# A nanobody against SrrA: side chains at the interface

The starting design was a 114-residue nanobody set against a helix and neighbouring loops of the bacterial transcriptional regulator SrrA. All structures and binding outcomes here were computed, and none has been measured.

Target sequence: MRRNHSPVSDVLKFRDLTIDPHEFRVLKGDEEVHLLPKEFRLLEFLVRHPNQVFSAEELLASVWESDTDALLDTVRGHVTRLRKKLDSEGMSSIIATVYGVGYKLGPDNA

Starting nanobody: QVQLVESGGGLVQVGGSLRLSCVVSGSISSDNQYGWYRQAPGKRREMVADIWSDGFTRYAGSVKGRFTISRDNAKKTSYLQMNNVKPEDTGVYYCRLWSDRIYWGQGTQVTVSS

In silico complex, binder last:
């Protein structure tokens, strides 16, 4: 299975986000935010690997494993949409760009 | 207005085969996931199989090796091929589409008889 699945299967929490990998549901505060399947998988992947930097190629391999048509721009597009859906005013992005390297989960209590 | 219509349900003998279809109308994201779920009387709805836009598939342990999920993106259709069916496969089968939202079909009855 390409998607990470914890045996504990409990909700993941990051800032004001609550992420339910069993039901594929994300709450921002008390409101549900609808994510596309690969947006959800990308978010879940990063939340499970805090403080790690992943190149676009590494994210493709981990999240889009079987998709021969996925491109590096696909990762950028998904990151952009996640930021638009989940970032909060006055806080750093939930996904940080490490220029020249890749992406990482942003600080938990920015 | 996205709608899902299941078809192909009915009566099938133990050990037999049946193919379910789910046709989607309306505009959907190319990043999507089809799923098949089933509900037996008195039980909660359970996942049977799903297939992601990149072709990755998952199966419930109880159907692995017997059922095959597939998709035809041009026809916006998902299929569940049910082989070597057992009495415990009896139930209402629902198509689920995860796109911009979660959509469900109306369900189609599958009854496995001896």
């Amino acid at each position: 299975m390409r998607r990470n699945h914890s045996p504990v299967s409990d909700v993941l929490k990051f800032r004001d986000l609550t992420i339910d990998p069993h039901e594929f549901r994300v709450l921002k505060g008390d409101e549900e935010v609808h994510l596309l399947p690969k947006e959800f998988r990308l978010l879940e992947f990063l939340v499970r690997h805090p403080n790690q930097v992943f190149s676009a190629e590494e994210l493709l391999a981990s999240v889009w494993e079987s998709d021969t048509d996925a491109l590096l721009d696909t990762v950028r597009g998904h990151v952009t949409r996640l930021r638009k859906k989940l970032d909060s005013e006055g806080m750093s992005s939930i996904i940080a760009t490490v220029y020249g390297v890749g992406y990482k989960l942003g600080p938990d209590n920015a | 207005q996205v709608q899902l219509v299941e078809s192909g349900g009915g009566l099938v003998q133990v050990g037999g085969s049946l193919r379910l279809s789910c046709v989607v109308s309306g505009s959907i994201s190319s990043d999507n996931q089809y799923g098949w779920y089933r509900q037996a009387p008195g039980k909660r709805r359970e996942m049977v199989a799903d297939i992601w836009s990149d072709g990755f598939t998952r199966y419930a342990g109880s159907v692995k090796g017997r059922f095959t999920i597939s998709r035809d993106n041009a026809k916006k259709t998902s299929y569940l091929q049910m082989n070597n069916v057992k009495p415990e496969d009896t139930g209402v089968y629902y198509c689920r589409l995860w796109s911009d939202r979660i959509y469900w079909g109306q369900g189609t009855q599958v009854t496995v008889s001896s």

Numbering is sequential along each chain, not an antibody scheme. Nanobody Asp31, in CDR1, lay against target Leu36 and Lys38, hydrogen bonding to the Lys38 backbone and His78. In CDR2, Trp52 covered target Pro37 and Arg41, while Asp54 formed a salt bridge with target Lys38. In CDR3, Trp98 rested on target Phe24, Leu36, Pro37 and Phe40 and hydrogen bonded to the Leu35 backbone.

## CDR2 and CDR3 around target Phe24

Trial 1 combined p.Asp50Asn in CDR2 and p.Arg101His in CDR3, where neither original residue had a steady target contact. Predicted binding moved sharply upward, and both mutations were carried forward as the running best. The pose shifted: Asn50 met target Phe24, and His101 grazed target His34. Framework Tyr37 gained a hydrogen bond to the target's His22 backbone, and Arg45 paired with target Glu23. Asp31 traded target Leu36 and His78 for Pro37. A neutral amide may suit an aromatic neighbour better than a carboxylate, but neither mutation was isolated.

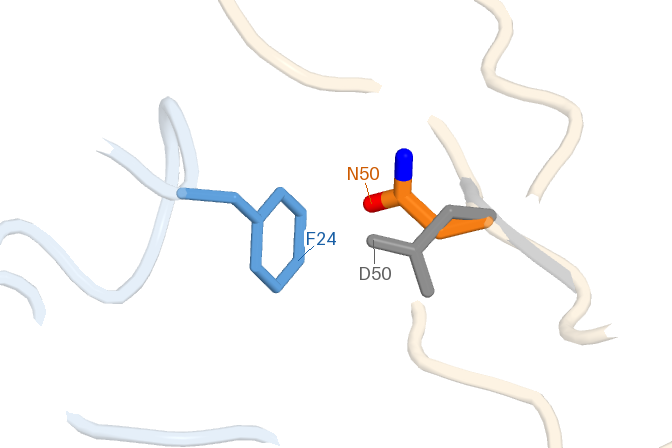
The p.Asp50Asn site near target Phe24, with the old binder laid onto the new pose (old side chain gray, new orange, target blue). In every panel, a dashed line is a polar contact in that particular model; the text goes by what most predictions agree on, which may be fewer bonds.

Trial 2 paired p.Asp54Thr with p.Trp98His. Asp54 now bridged target Lys38 and Arg41 and touched Ser66, while Trp98 covered the hydrophobic patch around target Pro37. The computed verdict was strongly unfavorable. No reliable pose emerged, and either the lost charge or the smaller ring could have been responsible.

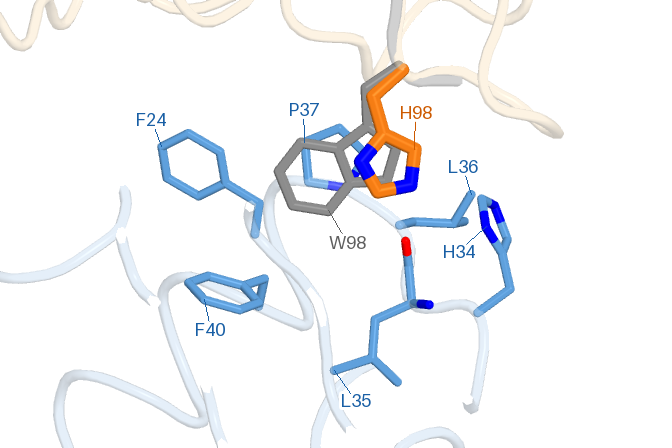
The p.Trp98His site, overlaid on the earlier pose, beside target Phe24, Leu35, Pro37 and Phe40.

Trial 3 introduced p.Asn50Asp and p.Trp98Phe, altering two residues that touched target Phe24. The binder was predicted to underperform the running best by a wide margin. Its placement was uncertain. Returning a charge beside Phe24 may have hurt, and phenylalanine has no ring NH to offer the target's Leu35 backbone.

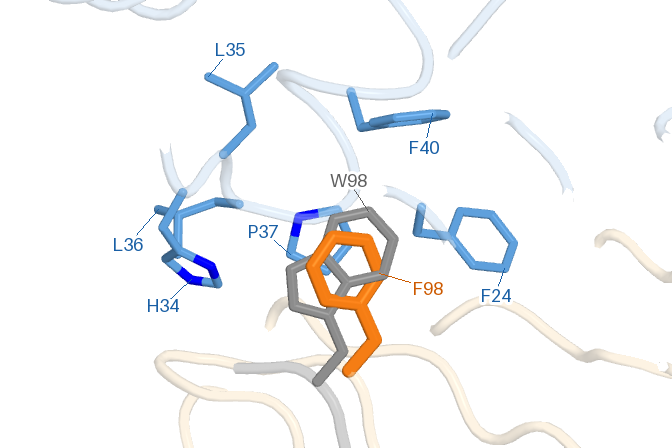
The p.Trp98Phe site with target Phe24, Leu35, Pro37 and Phe40.

## The target's His34 loop and adjoining helix

Trial 4 made p.Asp31Leu and p.Phe56Ile. Asp31 had touched target Pro37 and Lys38, hydrogen bonding to the latter's backbone, and Phe56 had leaned on target Arg41. The variant lost much of its predicted affinity and had no convincing pose. Backbone NH groups near the start of a helix welcome a carboxylate, an interaction leucine's side chain could not have supplied.

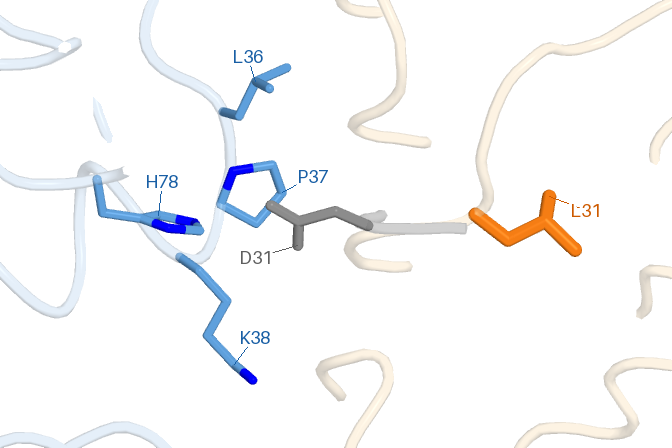
The p.Asp31Leu site, overlaid on the earlier pose, near target Pro37 and Lys38.

Trial 5 brought p.Trp98Ile and p.Ile102Lys, replacing the indole by target Leu35 and the side chain resting on target His34. Against the running best, the modelled hold was far looser. The complex was poorly defined, perhaps because one mutation removed a hydrogen-bond donor and the other put a charge into a packing position.

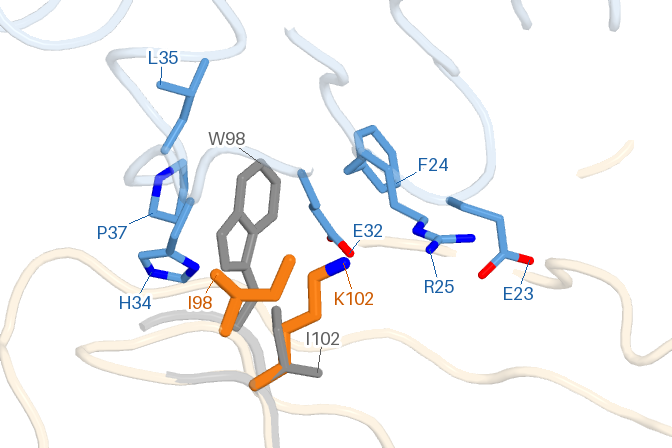
The p.Trp98Ile and p.Ile102Lys sites, overlaid on the earlier pose, with target Phe24, His34 and Leu35.

Trial 6 combined p.Asp54Ala and p.Arg96Val. Asp54 had paired with target Lys38 and Arg41, and Arg96 had hydrogen bonded to the target's Glu23 backbone. Computed binding fell steeply, with no dependable pose. Neither new side chain could form such polar links, a plausible explanation.

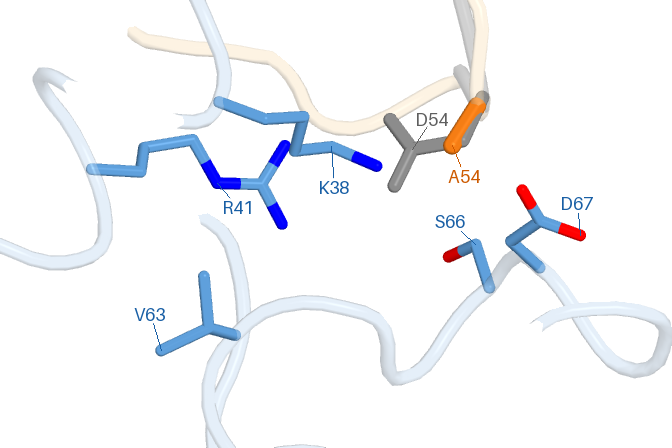
The p.Asp54Ala site, overlaid on the earlier pose, facing target Lys38 and Arg41.

Trial 7 tested p.Trp98Leu and p.Ser99Tyr, at neighbours that hydrogen bonded to the target's Leu35 backbone and His34, respectively. The predicted verdict was heavily unfavorable, and no clear pose was found. Leucine lacked a side-chain donor, and tyrosine may have crowded the loop.

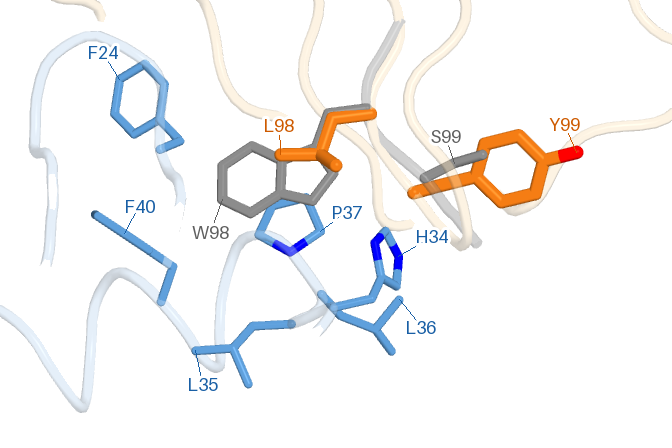
The p.Trp98Leu and p.Ser99Tyr sites, overlaid on the earlier pose, along target His34 to Pro37.

Trial 8 made p.Asp54Glu and p.Ser99Asn, changing the partner of target Lys38 and Arg41 and the residue whose backbone bonded to target His34. In the model, this binder fell far short of the running best. Glu54 kept Lys38 but lost Arg41 and Ser66, while Asn99 lost the His34 bond and merely brushed target Leu36 and Pro37. Nanobody Asp31 gained a salt bridge to Lys38 but left Pro37, and Arg45 parted from target Glu23. Preserving the charge was apparently insufficient, though Asn99 may have shared the blame.

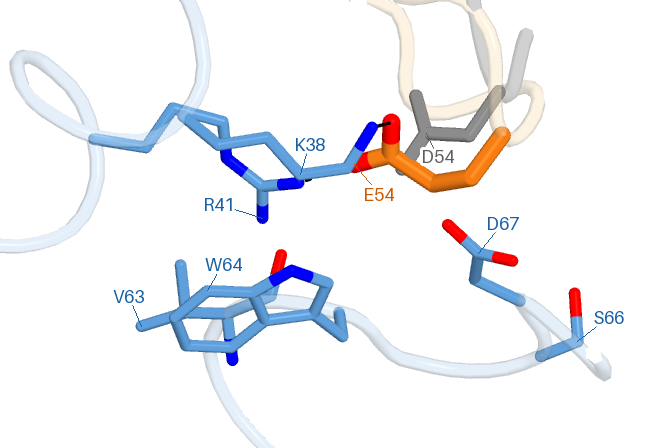
The p.Asp54Glu site with target Lys38, Arg41 and Ser66.

Trial 9 paired p.Asp31Tyr and p.Gln33Val, replacing CDR1 residues that both touched target Pro37. Predicted affinity dropped greatly, and the pose was unresolved. The hydrogen bond from Asp31 to the target's Lys38 backbone may again have been missed.

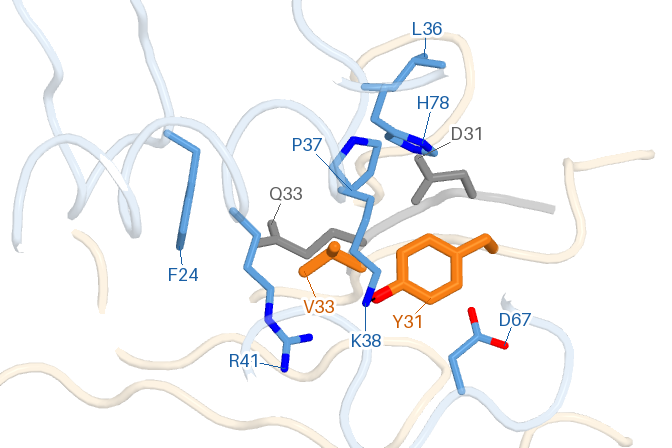
The p.Asp31Tyr and p.Gln33Val sites near target Phe24, Pro37 and Lys38.

## Target Arg41 and the Pro37 patch

Trial 10 introduced p.Phe56Tyr and p.Asp100Ala. Phe56 had lain on target Arg41, and the Asp100 backbone had bonded to target His34. The modelled hold was looser than that of the running best. Tyr56 and Ala100 preserved those interactions, so the contacts did not explain the decline.

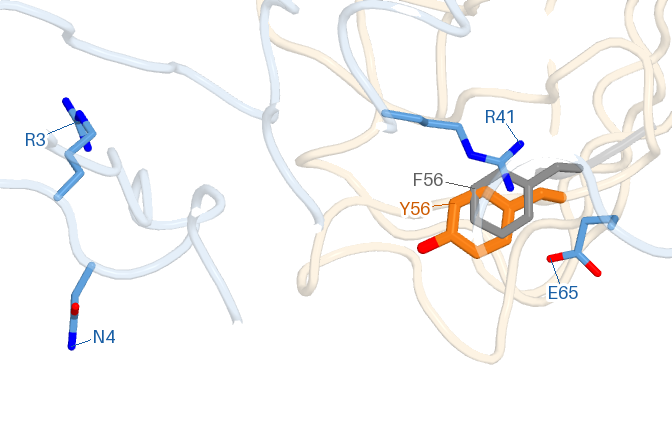
The p.Phe56Tyr site beside target Arg41 and Glu65.

Trial 11 combined p.Gln33Asn and p.Trp98Phe, both at residues touching target Pro37. Predicted binding moved far downward, leaving no trustworthy pose. Asparagine may have been too short, and phenylalanine again lacked a ring donor.

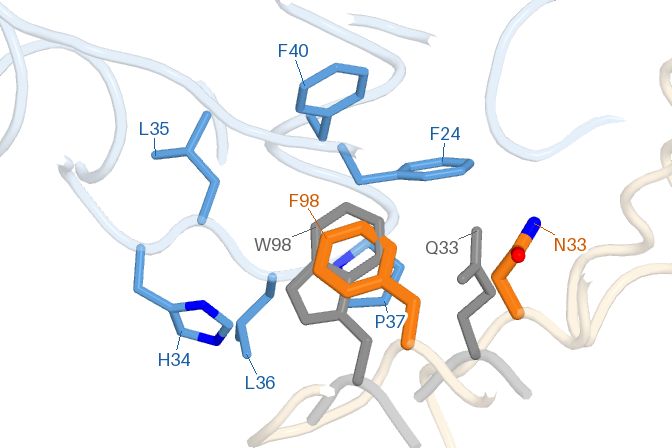
The p.Gln33Asn and p.Trp98Phe sites around target Phe24, Leu35 and Pro37.

Trial 12 made p.Asp54Thr and p.Arg58Asn. Asp54 had engaged target Lys38 and Arg41, while Arg58 had lain on target Phe24 and paired with Glu44. The computed verdict was markedly unfavorable. The binder found no settled position, plausibly because CDR2 had lost its salt bridges.

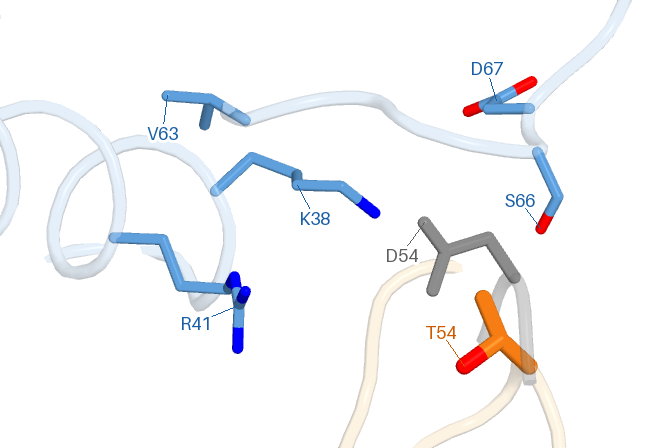
The p.Asp54Thr site opposite target Lys38 and Arg41.

Trial 13 tested p.Phe56Val and p.Tyr59Leu. Phe56 had touched target Arg41, whereas Tyr59 had no steady contact. The binder was predicted to outperform the running best, and both mutations were carried forward. Val56 retained Arg41 and added target Glu65; Leu59 stayed clear of the target. A compact side chain may have fitted better at 56, although an indirect effect of Leu59 remained possible.

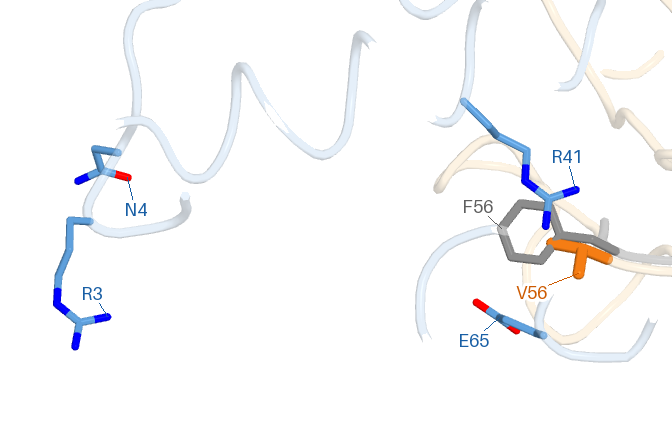
The p.Phe56Val site with target Arg41 and Glu65.

Trial 14 paired p.Asp31Phe and p.Trp52Asp. Asp31 had bonded to the target's Lys38 backbone, and Trp52 had spanned target Phe24, Pro37 and Arg41. The variant suffered a large loss of predicted affinity and could not be placed reliably. The mutations put a ring at a polar site and a charge on a largely hydrophobic one, probably mismatching both.

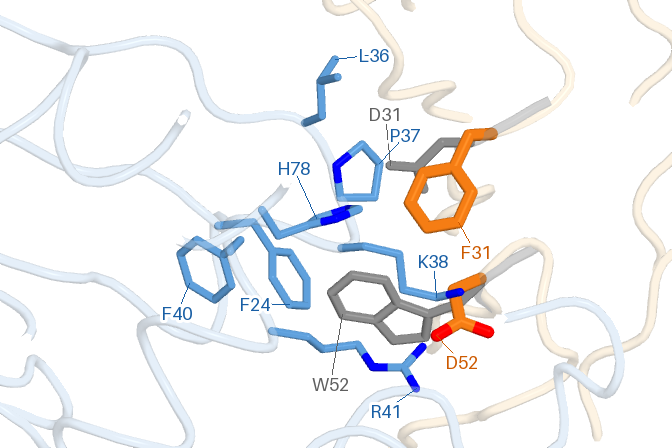
The p.Asp31Phe and p.Trp52Asp sites, overlaid on the earlier pose, with target Phe24, Pro37, Lys38 and Arg41.

Trial 15 made p.Trp52Met and p.Ser99Thr, replacing that same indole and the serine whose backbone bonded to target His34. The computed hold was much looser than the running best's, with no credible pose. Flexible methionine may have been a poor substitute for a broad ring, or threonine's branching may have strained CDR3.

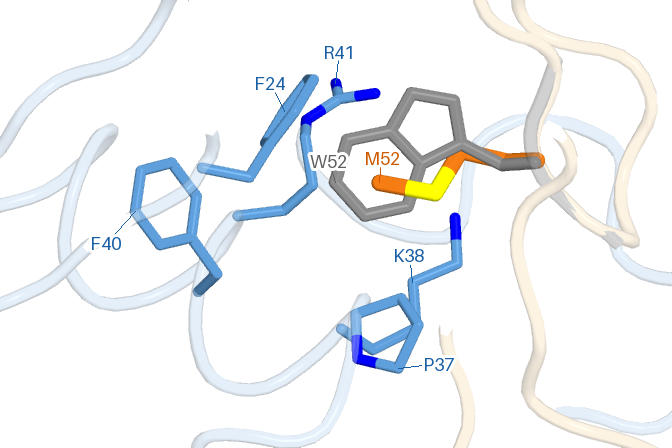
The p.Trp52Met site near target Phe24, Pro37 and Arg41.

## The target surface from His34 to Lys38

Trial 16 combined p.Trp98His and p.Ser99Met. Trp98 had covered the hydrophobic patch and bonded to the target's Leu35 backbone, and the Ser99 backbone had bonded to target His34. Predicted binding moved upward, and both mutations joined the running best. His98 kept the Leu35 bond and Pro37 contact while giving up the wider packing; Met99 kept the His34 bond. A ring NH, common to tryptophan and histidine, therefore seemed more important than bulk. The setback in trial 2 may have owed more to Thr54, although the backgrounds differed and Met99 could have helped here.

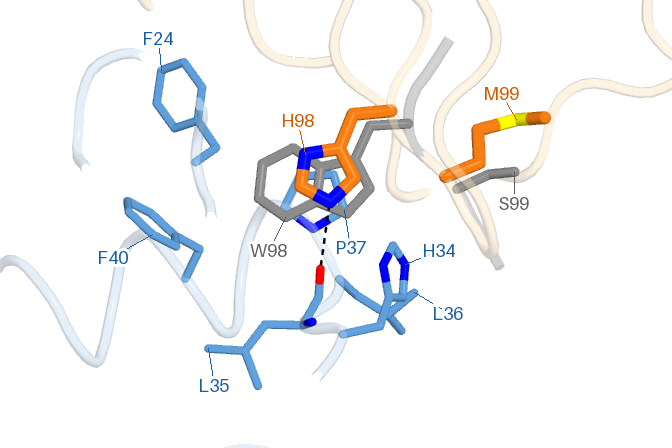
The p.Trp98His and p.Ser99Met sites along target His34, Leu35 and Pro37.

Trial 17 introduced p.Ser53Asp and p.Leu59Tyr. Ser53 had only grazed target Lys38, and Leu59 had no steady contact. The computed verdict was roughly neutral, and the running best stood. Asp53 formed a salt bridge with Lys38 as Asp54 lost its own, apparently just exchanging partners. Tyr59 remained uninvolved.

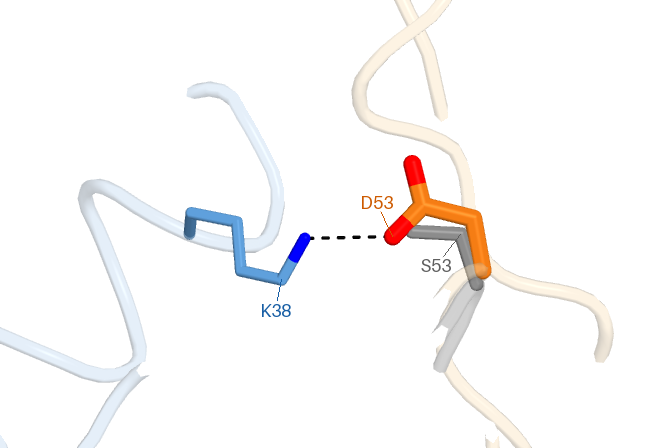
The p.Ser53Asp site beside target Lys38.

Trial 18 paired p.Asp54Thr, at the residue bridging target Lys38 and Arg41, with p.Leu59Tyr, away from the interface. The binder was predicted to underperform the running best severely. Thr54 only skimmed target Lys38, Arg41, Trp64 and Glu65, and nanobody Trp52 lost its packing and backbone hydrogen bond with target Pro37. Tyr59 still made no steady contact and had been tolerated in trial 17, so losing the carboxylate was the likelier cause.

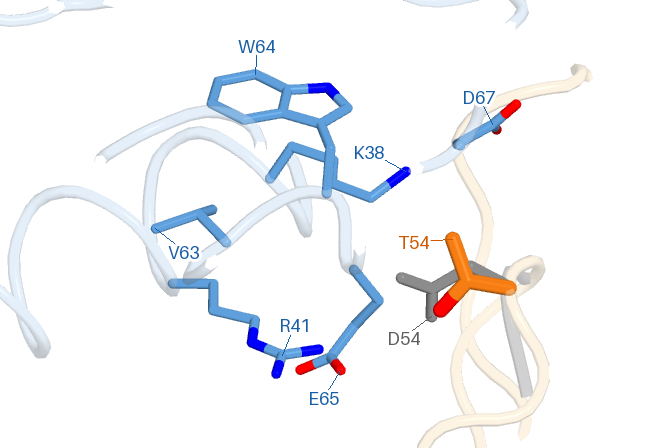
The p.Asp54Thr site with target Lys38, Arg41, Trp64 and Glu65.

Trial 19 made p.Asp31Pro and p.Met99Val, at residues hydrogen bonded to the target's Lys38 backbone and His34, respectively. Modelled affinity fell substantially, and no reliable pose remained. Proline removed the carboxylate, and both replacements may have restricted their loops.

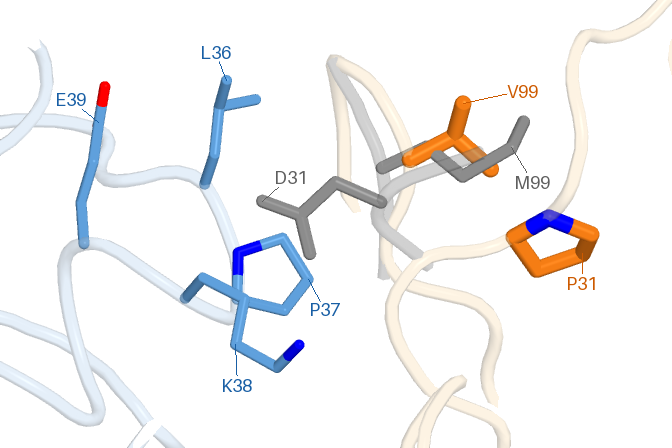
The p.Asp31Pro and p.Met99Val sites, overlaid on the earlier pose, near target Leu36 to Glu39.

## The assembled interface

The best design came from trial 16 and carried p.Asp50Asn, p.Phe56Val, p.Tyr59Leu, p.Trp98His, p.Ser99Met and p.Arg101His. Its interface was confidently modelled, and its predicted binding far exceeded that of the start.

Final nanobody: QVQLVESGGGLVQVGGSLRLSCVVSGSISSDNQYGWYRQAPGKRREMVANIWSDGVTRLAGSVKGRFTISRDNAKKTSYLQMNNVKPEDTGVYYCRLHMDHIYWGQGTQVTVSS

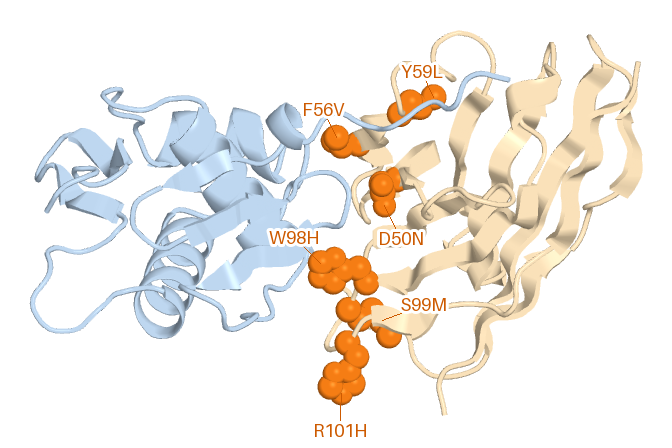
The whole final complex, with the target pale blue, the binder pale orange and side chains differing from the start as orange spheres.

The predictions favored a binder with short acidic side chains at two sites: Asp31 at the target's Lys38 backbone, and Asp54 between target Lys38 and Arg41. They favored a broad aromatic at binder position 52 over target Phe24 and Pro37, neutral Asn50 beside Phe24, and compact Val56 against target Arg41 and Glu65. In CDR3, they favored a ring donor at 98 for the target's Leu35 backbone, with the backbones of 99 and 100 bonded to target His34. Binder Gln33, Arg58, Arg96 and Ile102 supplied supporting contacts that appeared worth keeping.

The predictions argued against hydrophobic replacements at 31, neutralizing or lengthening Asp54, removing the ring at 52, and side chains without a donor at 98. Adding a second acid beside target Lys38 brought no evident gain. Because mutations always came in pairs, each single-position preference remained an inference.